# Fitting a nanobody to K structural protein

Charged side chains are costly to pull out of water, while hydrophobic ones gain from being covered. This site on K structural protein presents both, with loops rich in charged and polar residues beside strands bearing aromatic and aliphatic groups. A binder, here a nanobody, has to accommodate the two together.

Target sequence (possibly a single domain): MDLNLKVESFTQDRRDWLGSAHGTDAPVSVTLDVSKFTKATHYPDGYIKSGLPLGKITTGGKYGPYDDTATDGRQTLVGFLFTAQDVDARKVASTSVVGSMLIHCFIREAKLPVAVDAAGKTDVAGRIIFV

Starting nanobody: QVQLVETGGGSVQAGDSLTLSCAASERLEDIDLMGWYRQVPGKEREPVAALDLDTDKINYADSVEGRFTISRDNAKNTMYLRMSSLKPEDTAVYYCAATRILSEYSVYFYWGQGTQVTVSS

Predicted starting complex, target first:
């Protein structure tokens, strides 16, 4: 049994990328496939930051970081990670992390942890406005 | 703690113009972002327009870009949505929304009660 059950504070996790409350009371539950994330890029401090752009992996239905060069479904932006997710807890031998995703919101573009390109903005047009 | 009151809704004909107002109980200088959503009964609220009150950056939903204009009057603590070339599919309850960012880690959200816009024909 992994004894790292202490909930570490994510007080360093910035939330000022989020510009509106719409959808925050009913975010979509998602399973993140940690194998699609890179420590240096996505969780250098041991947690995946809120506001990370997400795409859905067609096979199996898990989610990973939006990547417009991918061919597994992640090339299409679906939403943004609502709460930071601890992944250094892989001491519990899990390659999956359960989280939540926002699909309707205003996004403060300059505050995102990872930038979204024009193709990604087009993918969410109609439900997300970038400012 | 921020109160938002929408006014200016009503019934108009396709092609008409209408201006909505959102009066805030706080100074707009103390609010970070404001915007408009709309909702057709039985559907999710959808974003219409957003205004960053610190930078004056504005963006619109594709369905209204070129027809709607968001603006503000700090002296009246009021944000506006000028809607022109209205279409029947613009019929909805329009909601004002505001966001106050106290720190990188503390963000607060507010909604108005909504105002009905009906576009006939």
């Amino acid at each position: 049994m992994d004894l790292n059950l202490k909930v570490e504070s994510f007080t360093q996790d910035r939330r000022d990328w989020l510009g509106s409350a719409h959808g925050t009371d009913a975010p979509v539950s998602v399973t993140l496939d940690v194998s699609k994330f890179t420590k240096a890029t996505h969780y250098p401090d041991g947690y995946i930051k809120s506001g990370l752009p997400l795409g859905k992996i067609t096979t199996g239905g898990k989610y990973g970081p939006y990547d417009d060069t991918a061919t597994d479904g992640r090339q299409t932006l679906v939403g943004f990670l609502f709460t930071a997710q601890d992944v250094d807890a892989r001491k519990v031998a899990s390659t999956s992390v359960v989280g939540s995703m926002l699909i309707h919101c205003f996004i403060r573009e300059a505050k995102l942890p990872v930038a979204v390109d024009a193709a990604g903005k087009t993918d969410v047009a109609g439900r997300i406005i970038f400012v | 703690q921020v109160q938002l009151v929408e006014t200016g809704g009503g019934s108009v004909q396709a092609g008409d113009s209408l201006t909505l107002s959102c009066a805030a109980s706080e100074r707009l200088e103390d609010i970070d972002l404001m915007g408009w959503y709309r909702q057709v009964p039985g559907k999710e609220r959808e974003p219409v327009a957003a205004l960053d009150l610190d930078t004056d950056k504005i963006n619109y939903a594709d369905s209204v870009e070129g027809r709607f204009t968001i603006s503000r009057d700090n002296a009246k603590n009021t944000m506006y949505l000028r809607m022109s070339s209205l279409k029947p599919e613009d019929t909805a309850v329009y909601y004002c929304a505001a966001t106050r960012i106290l720190s990188e880690y503390s963000v607060y959200f507010y909604w108005g009660q909504g105002t009905q816009v009906t576009v006939s024909s």

All structures and outcomes here are computed, so experiments might tell a different story. Residues are numbered sequentially along each chain, without an antibody numbering scheme. Each variant is compared with the baseline, the best design so far. The first baseline is the starting nanobody, which has no reliable pose on the target.

## 1. Positions 29 and 109

Are E to S at position 29 and F to S at position 109 expected to increase affinity?

Prediction: No; a decrease is expected. The pair removes a charge from CDR1 and an aromatic ring from CDR3. Neither design docks convincingly, so contacts cannot explain the decline, and both mutations are dropped.

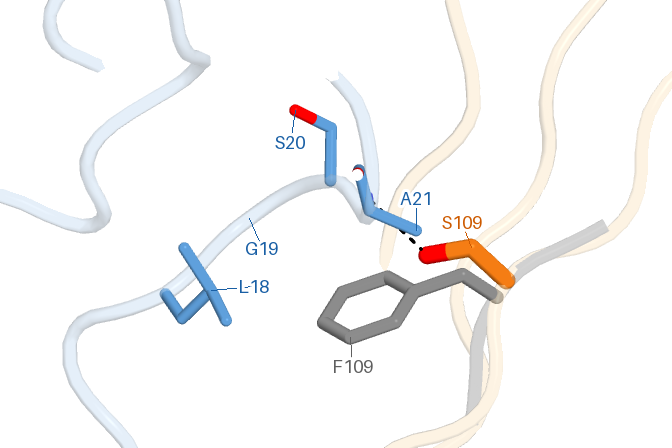
F to S at position 109 near target L18, G19, S20 and A21, with the old side chain gray, the new one orange and target residues blue. These views use one predicted model apiece and draw its polar contacts as dashes; the description keeps to bonds found in a majority of the models.

## 2. Position 109

Is F to A at position 109 an upgrade?

Prediction: No, a downgrade. Cutting the side chain to a methyl group is unfavorable by itself. This hints that the ring matters, though no dependable pose shows how. F109 stays.

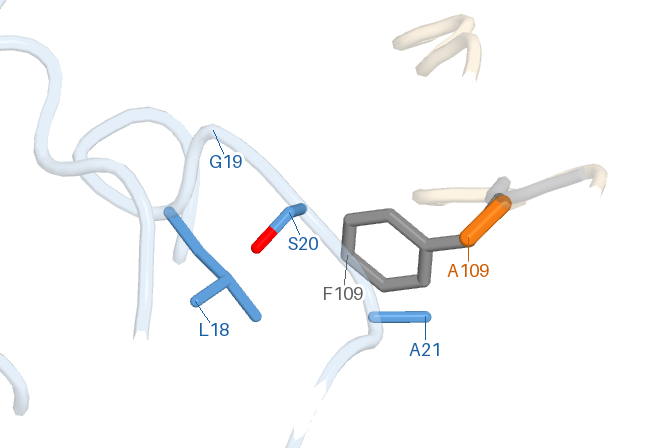
F to A at position 109, with target L18 through A21.

## 3. Positions 33 and 105

What happens to binding with L to F at position 33 and Y to W at position 105?

Prediction: It likely goes down. These mutations add aromatic bulk to CDR1 and CDR3. The placement remains uncertain and their effects cannot be separated, so the baseline stands.

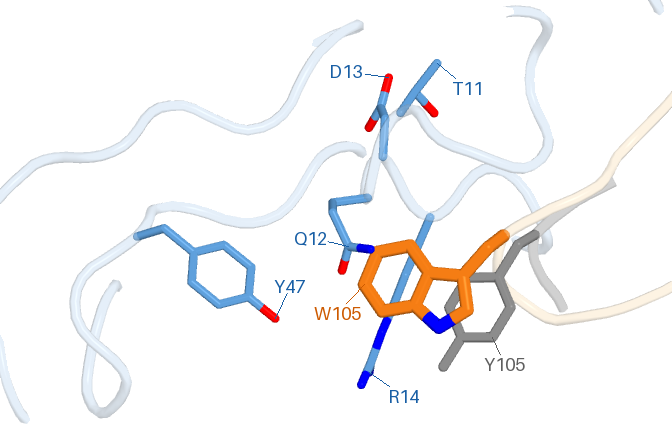
Y to W at position 105, with target T11 through R14 and Y47.

## 4. Positions 52 and 59

Does binding get worse or better with D to E at position 52 and N to L at position 59?

Prediction: Worse, most likely. In CDR2, an acid grows by one carbon and an amide gives way to a hydrocarbon. There are no trustworthy contacts to interpret, and neither mutation is kept.

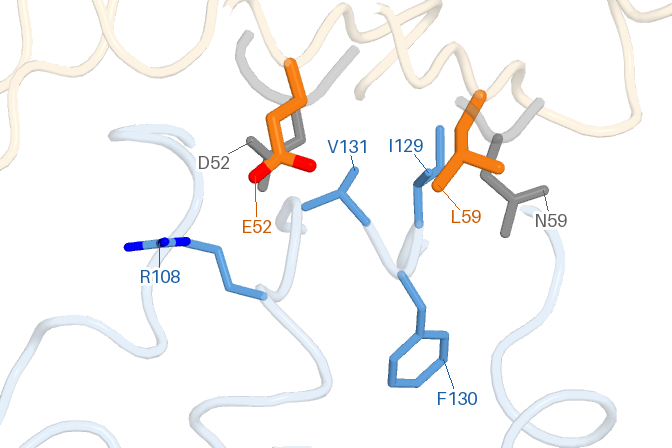
D to E at position 52 and N to L at position 59, with target R108, I129, F130 and V131.

## 5. Positions 105 and 109

Should Y to Q at position 105 and F to T at position 109 raise affinity?

Prediction: No; a decrease is expected. CDR3 trades two rings for smaller polar groups, and the pose stays unresolved. The result echoes the earlier losses of F109, but position 105 could contribute too. Both rings stay.

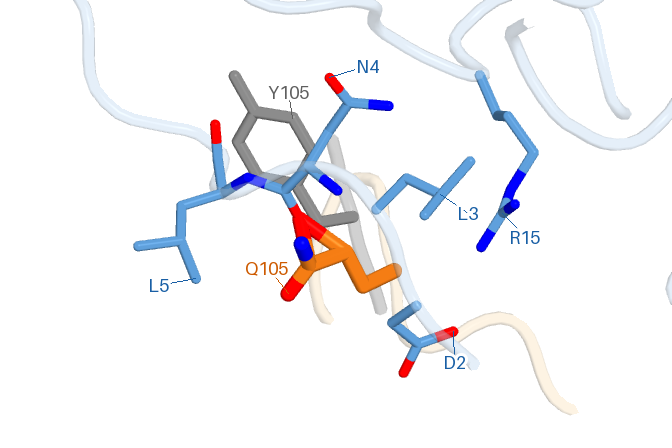
Y to Q at position 105 near target D2 through L5 and R15, with the old binder laid onto the new pose.

## 6. Positions 57 and 109

Is K to M at position 57 with F to N at position 109 an upgrade?

Prediction: No, a downgrade. CDR2 loses a positive charge while CDR3 swaps a ring for an amide. With no settled interface, the cause is unclear, and the pair is set aside.

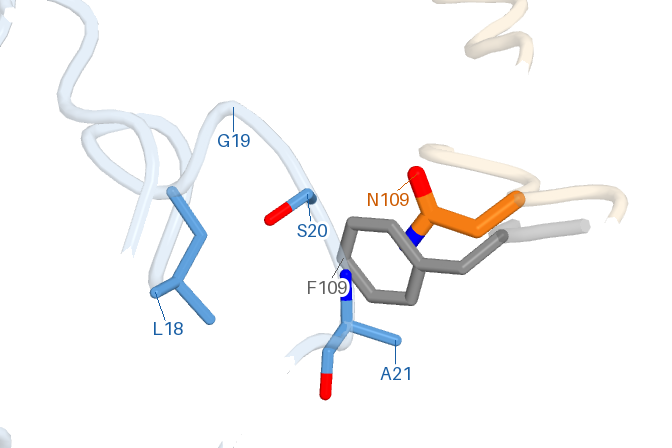
F to N at position 109, with target L18 through A21.

## 7. Positions 52 and 105

What happens to binding with D to G at position 52 and Y to K at position 105?

Prediction: It likely stays put. Removing an acid and adding a base makes the nanobody more positive, but produces no clear pose. A tie between two poorly placed designs says little about either position, and the baseline is unchanged.

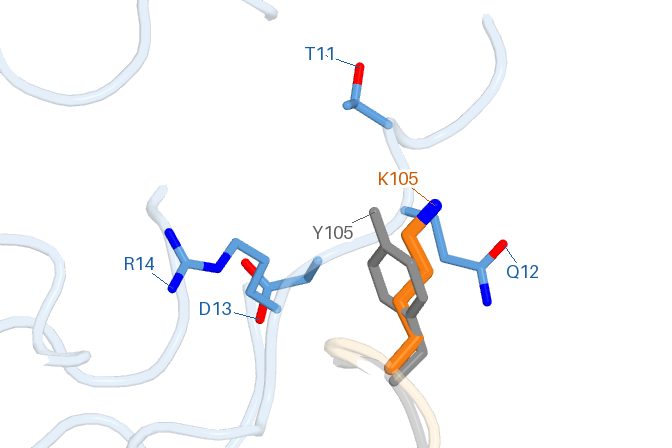
Y to K at position 105, with target T11 through R14.

## 8. Positions 35 and 109

Is binding better or worse with G to A at position 35 and F to T at position 109?

Prediction: Worse, most likely. CDR1 gains a methyl group and CDR3 again loses its phenylalanine. Docking is still too uncertain to supply a reason, so the starting design remains the baseline.

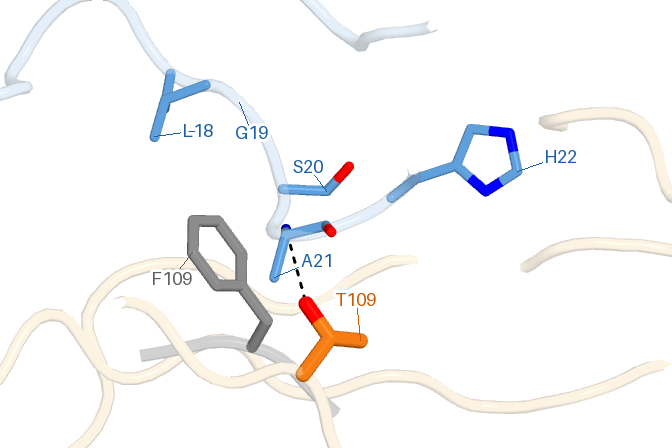
F to T at position 109, with target L18 through H22.

## 9. Positions 33 and 107

Are L to V at position 33 and V to A at position 107 expected to increase affinity?

Prediction: Yes, a large increase is expected. The nanobody now takes a well-defined pose. Its V33 rests against target G19 and R108, while its A107 makes no lasting contact.

The shorter valine may let CDR1 settle close to the target backbone at G19, which has no side chain in the way. Because the mutations arrive together, neither can take sole credit. Both enter the new baseline.

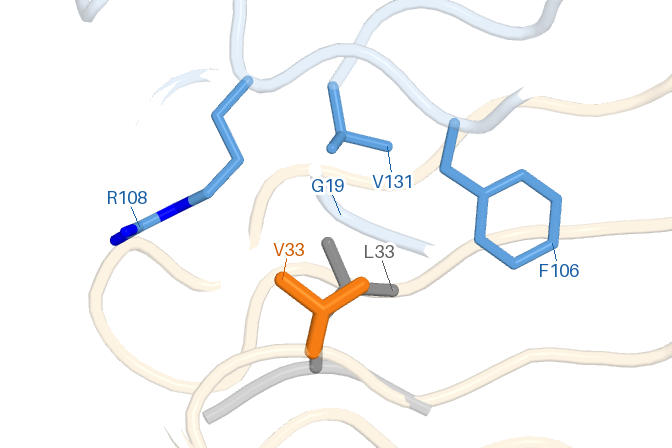
L to V at position 33, with target G19, F106, R108 and V131.

## 10. Position 109

Is F to E at position 109 an upgrade?

Prediction: No, a large downgrade. In the baseline, binder F109 lies against target L18, S20 and A21. With glutamate, the pose becomes unreliable.

That uncharged patch probably suits a broad hydrophobic ring and offers little compensation for burying a carboxylate. Lost packing would also fit the declines in variants carrying S, A, T or N here. F109 is retained.

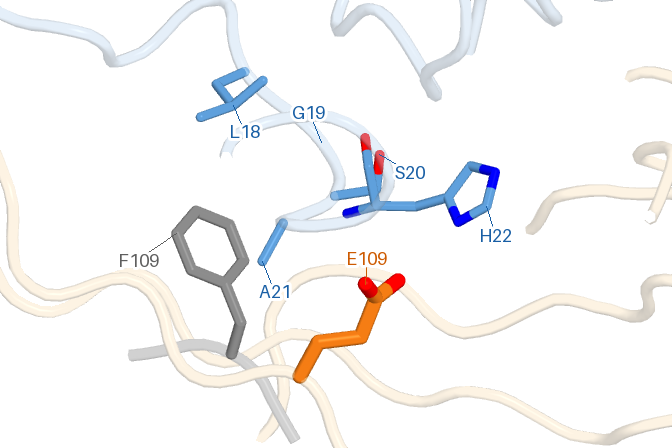
F to E at position 109, with target L18 through H22.

## 11. Positions 59 and 105

What happens to binding with N to I at position 59 and Y to F at position 105?

Prediction: It likely goes down sharply. In the baseline, binder N59 touches target I129 and hydrogen bonds to the backbone of target F130. Binder Y105 lies along target Q12, D13 and R14, hydrogen bonding to Q12.

The variant removes both the amide and the hydroxyl, and it no longer docks convincingly. Losing those polar groups is a plausible cause, although their individual importance is unknown. Both mutations are discarded.

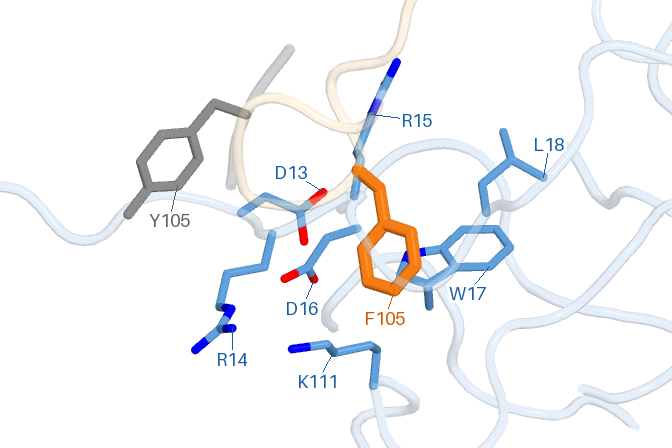
Y to F at position 105 near target D13 through L18 and K111, with the variant laid onto the earlier design's pose.

## 12. Position 104

Does binding get worse or better with E to P at position 104?

Prediction: Better, most likely. Binder E104 packs against target R14, forms a salt bridge with it, and makes a backbone hydrogen bond to target R15. Proline gives up the salt bridge but keeps the packing, and its backbone now bonds to the backbones of both R15 and D16.

Proline's ring restricts the chain, which may hold CDR3 in a shape suited to this pairing. P104 joins the baseline.

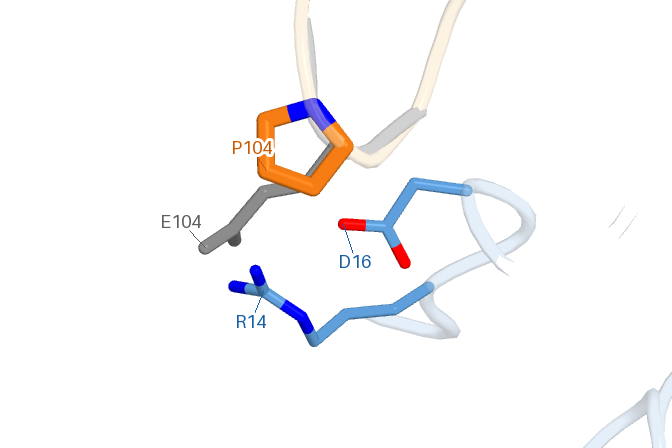
E to P at position 104, with target R14 and D16.

## 13. Position 51

Should L to W at position 51 raise affinity?

Prediction: Yes, an increase is expected. Both leucine and tryptophan only graze target V131, so direct contact does not explain the gain. Elsewhere, binder E44 picks up target H104, while binder I101 loses touch with target D16. The larger CDR2 side chain may shift how the nanobody sits. W51 is carried forward.

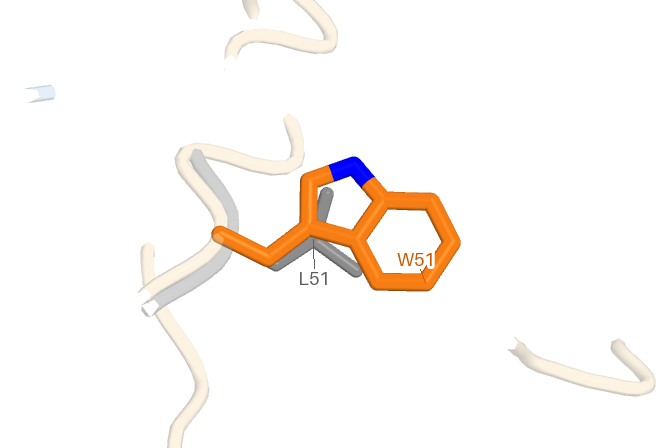
L to W at position 51, with no target residue close enough to be drawn.

## 14. Positions 51 and 104

Is W to Y at position 51 with P to Y at position 104 an upgrade?

Prediction: No, a large downgrade. Binder Y51 skims target V131 much as tryptophan does. Binder Y104 still meets target R14, but the backbone hydrogen bonds to R15 and D16 disappear.

This fits the idea that proline shapes the loop, though the mutation at position 51 may share responsibility. W51 and P104 stay.

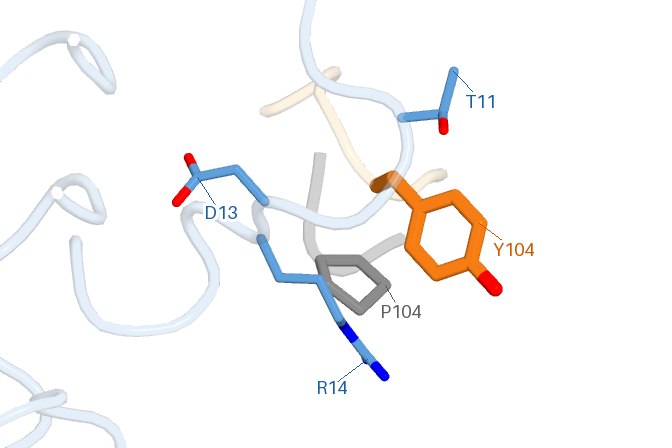
P to Y at position 104 near target T11, D13 and R14, with the old binder laid onto the new pose.

## 15. Positions 102 and 107

What happens to binding with L to P at position 102 and A to V at position 107?

Prediction: It likely goes up. Position 102 has no persistent target contact before or after. The restored V107, however, reaches target R15, which alanine does not. Binder I101 and P104 also gain packing against target D16, and binder F109 against target T24.

A second proline may stiffen CDR3 while valine covers the hydrocarbon part of the arginine, but their contributions are not separable. Both are kept. The return to V107 also suggests, without proving it, that V33 matters more than A107 in variant 9.

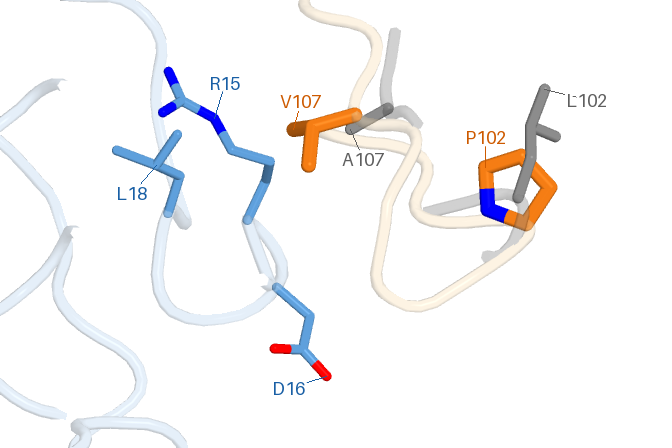
L to P at position 102 and A to V at position 107, with target R15, D16 and L18.

## What this target wants

The best design overall is variant 15, which differs from the start at V33, W51, P102 and P104. It has a confident modelled interface and is predicted to bind far better.

Final nanobody: QVQLVETGGGSVQAGDSLTLSCAASERLEDIDVMGWYRQVPGKEREPVAAWDLDTDKINYADSVEGRFTISRDNAKNTMYLRMSSLKPEDTAVYYCAATRIPSPYSVYFYWGQGTQVTVSS

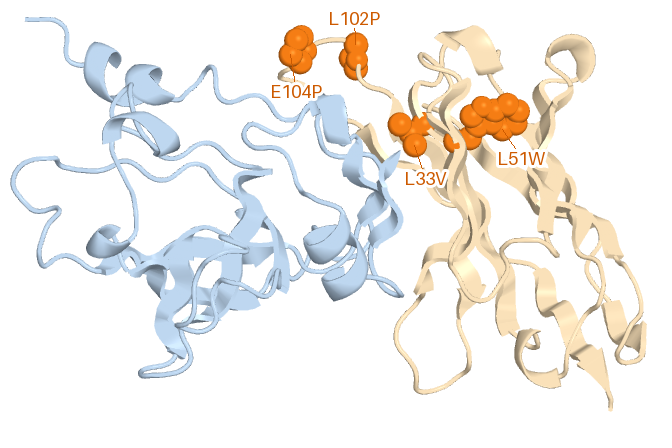
The final complex, with the target pale blue, the binder pale orange and side chains that differ from the start as orange spheres.

Along the target loop from Q12 to T24, the predictions favor a shaped CDR3 with largely hydrophobic side chains. That means binder P104 for backbone pairing with target R15 and D16, Y105 along Q12 to R14, V107 against R15, and the ring of F109 over L18, S20, A21 and T24. Binder V33 supplies a compact contact at target G19 and R108. W51 and P102 are present too, with any benefit apparently indirect.

Against the target strands, the modelled interface mixes small nonpolar groups with well-placed polar ones. Binder P47 and A50 cover target F106 and I129, D52 forms a salt bridge with R108, and N59 hydrogen bonds to the F130 backbone. The nanobody framework also participates, with Y37, E44, R45 and W111 gathered around target H22.

The predictions argue most clearly against a small or acidic residue at binder position 109. They also disfavor removing the polar groups of N59 and Y105 together, or replacing W51 and P104 together with tyrosines. At position 104, they favor backbone fit even at the price of a salt bridge.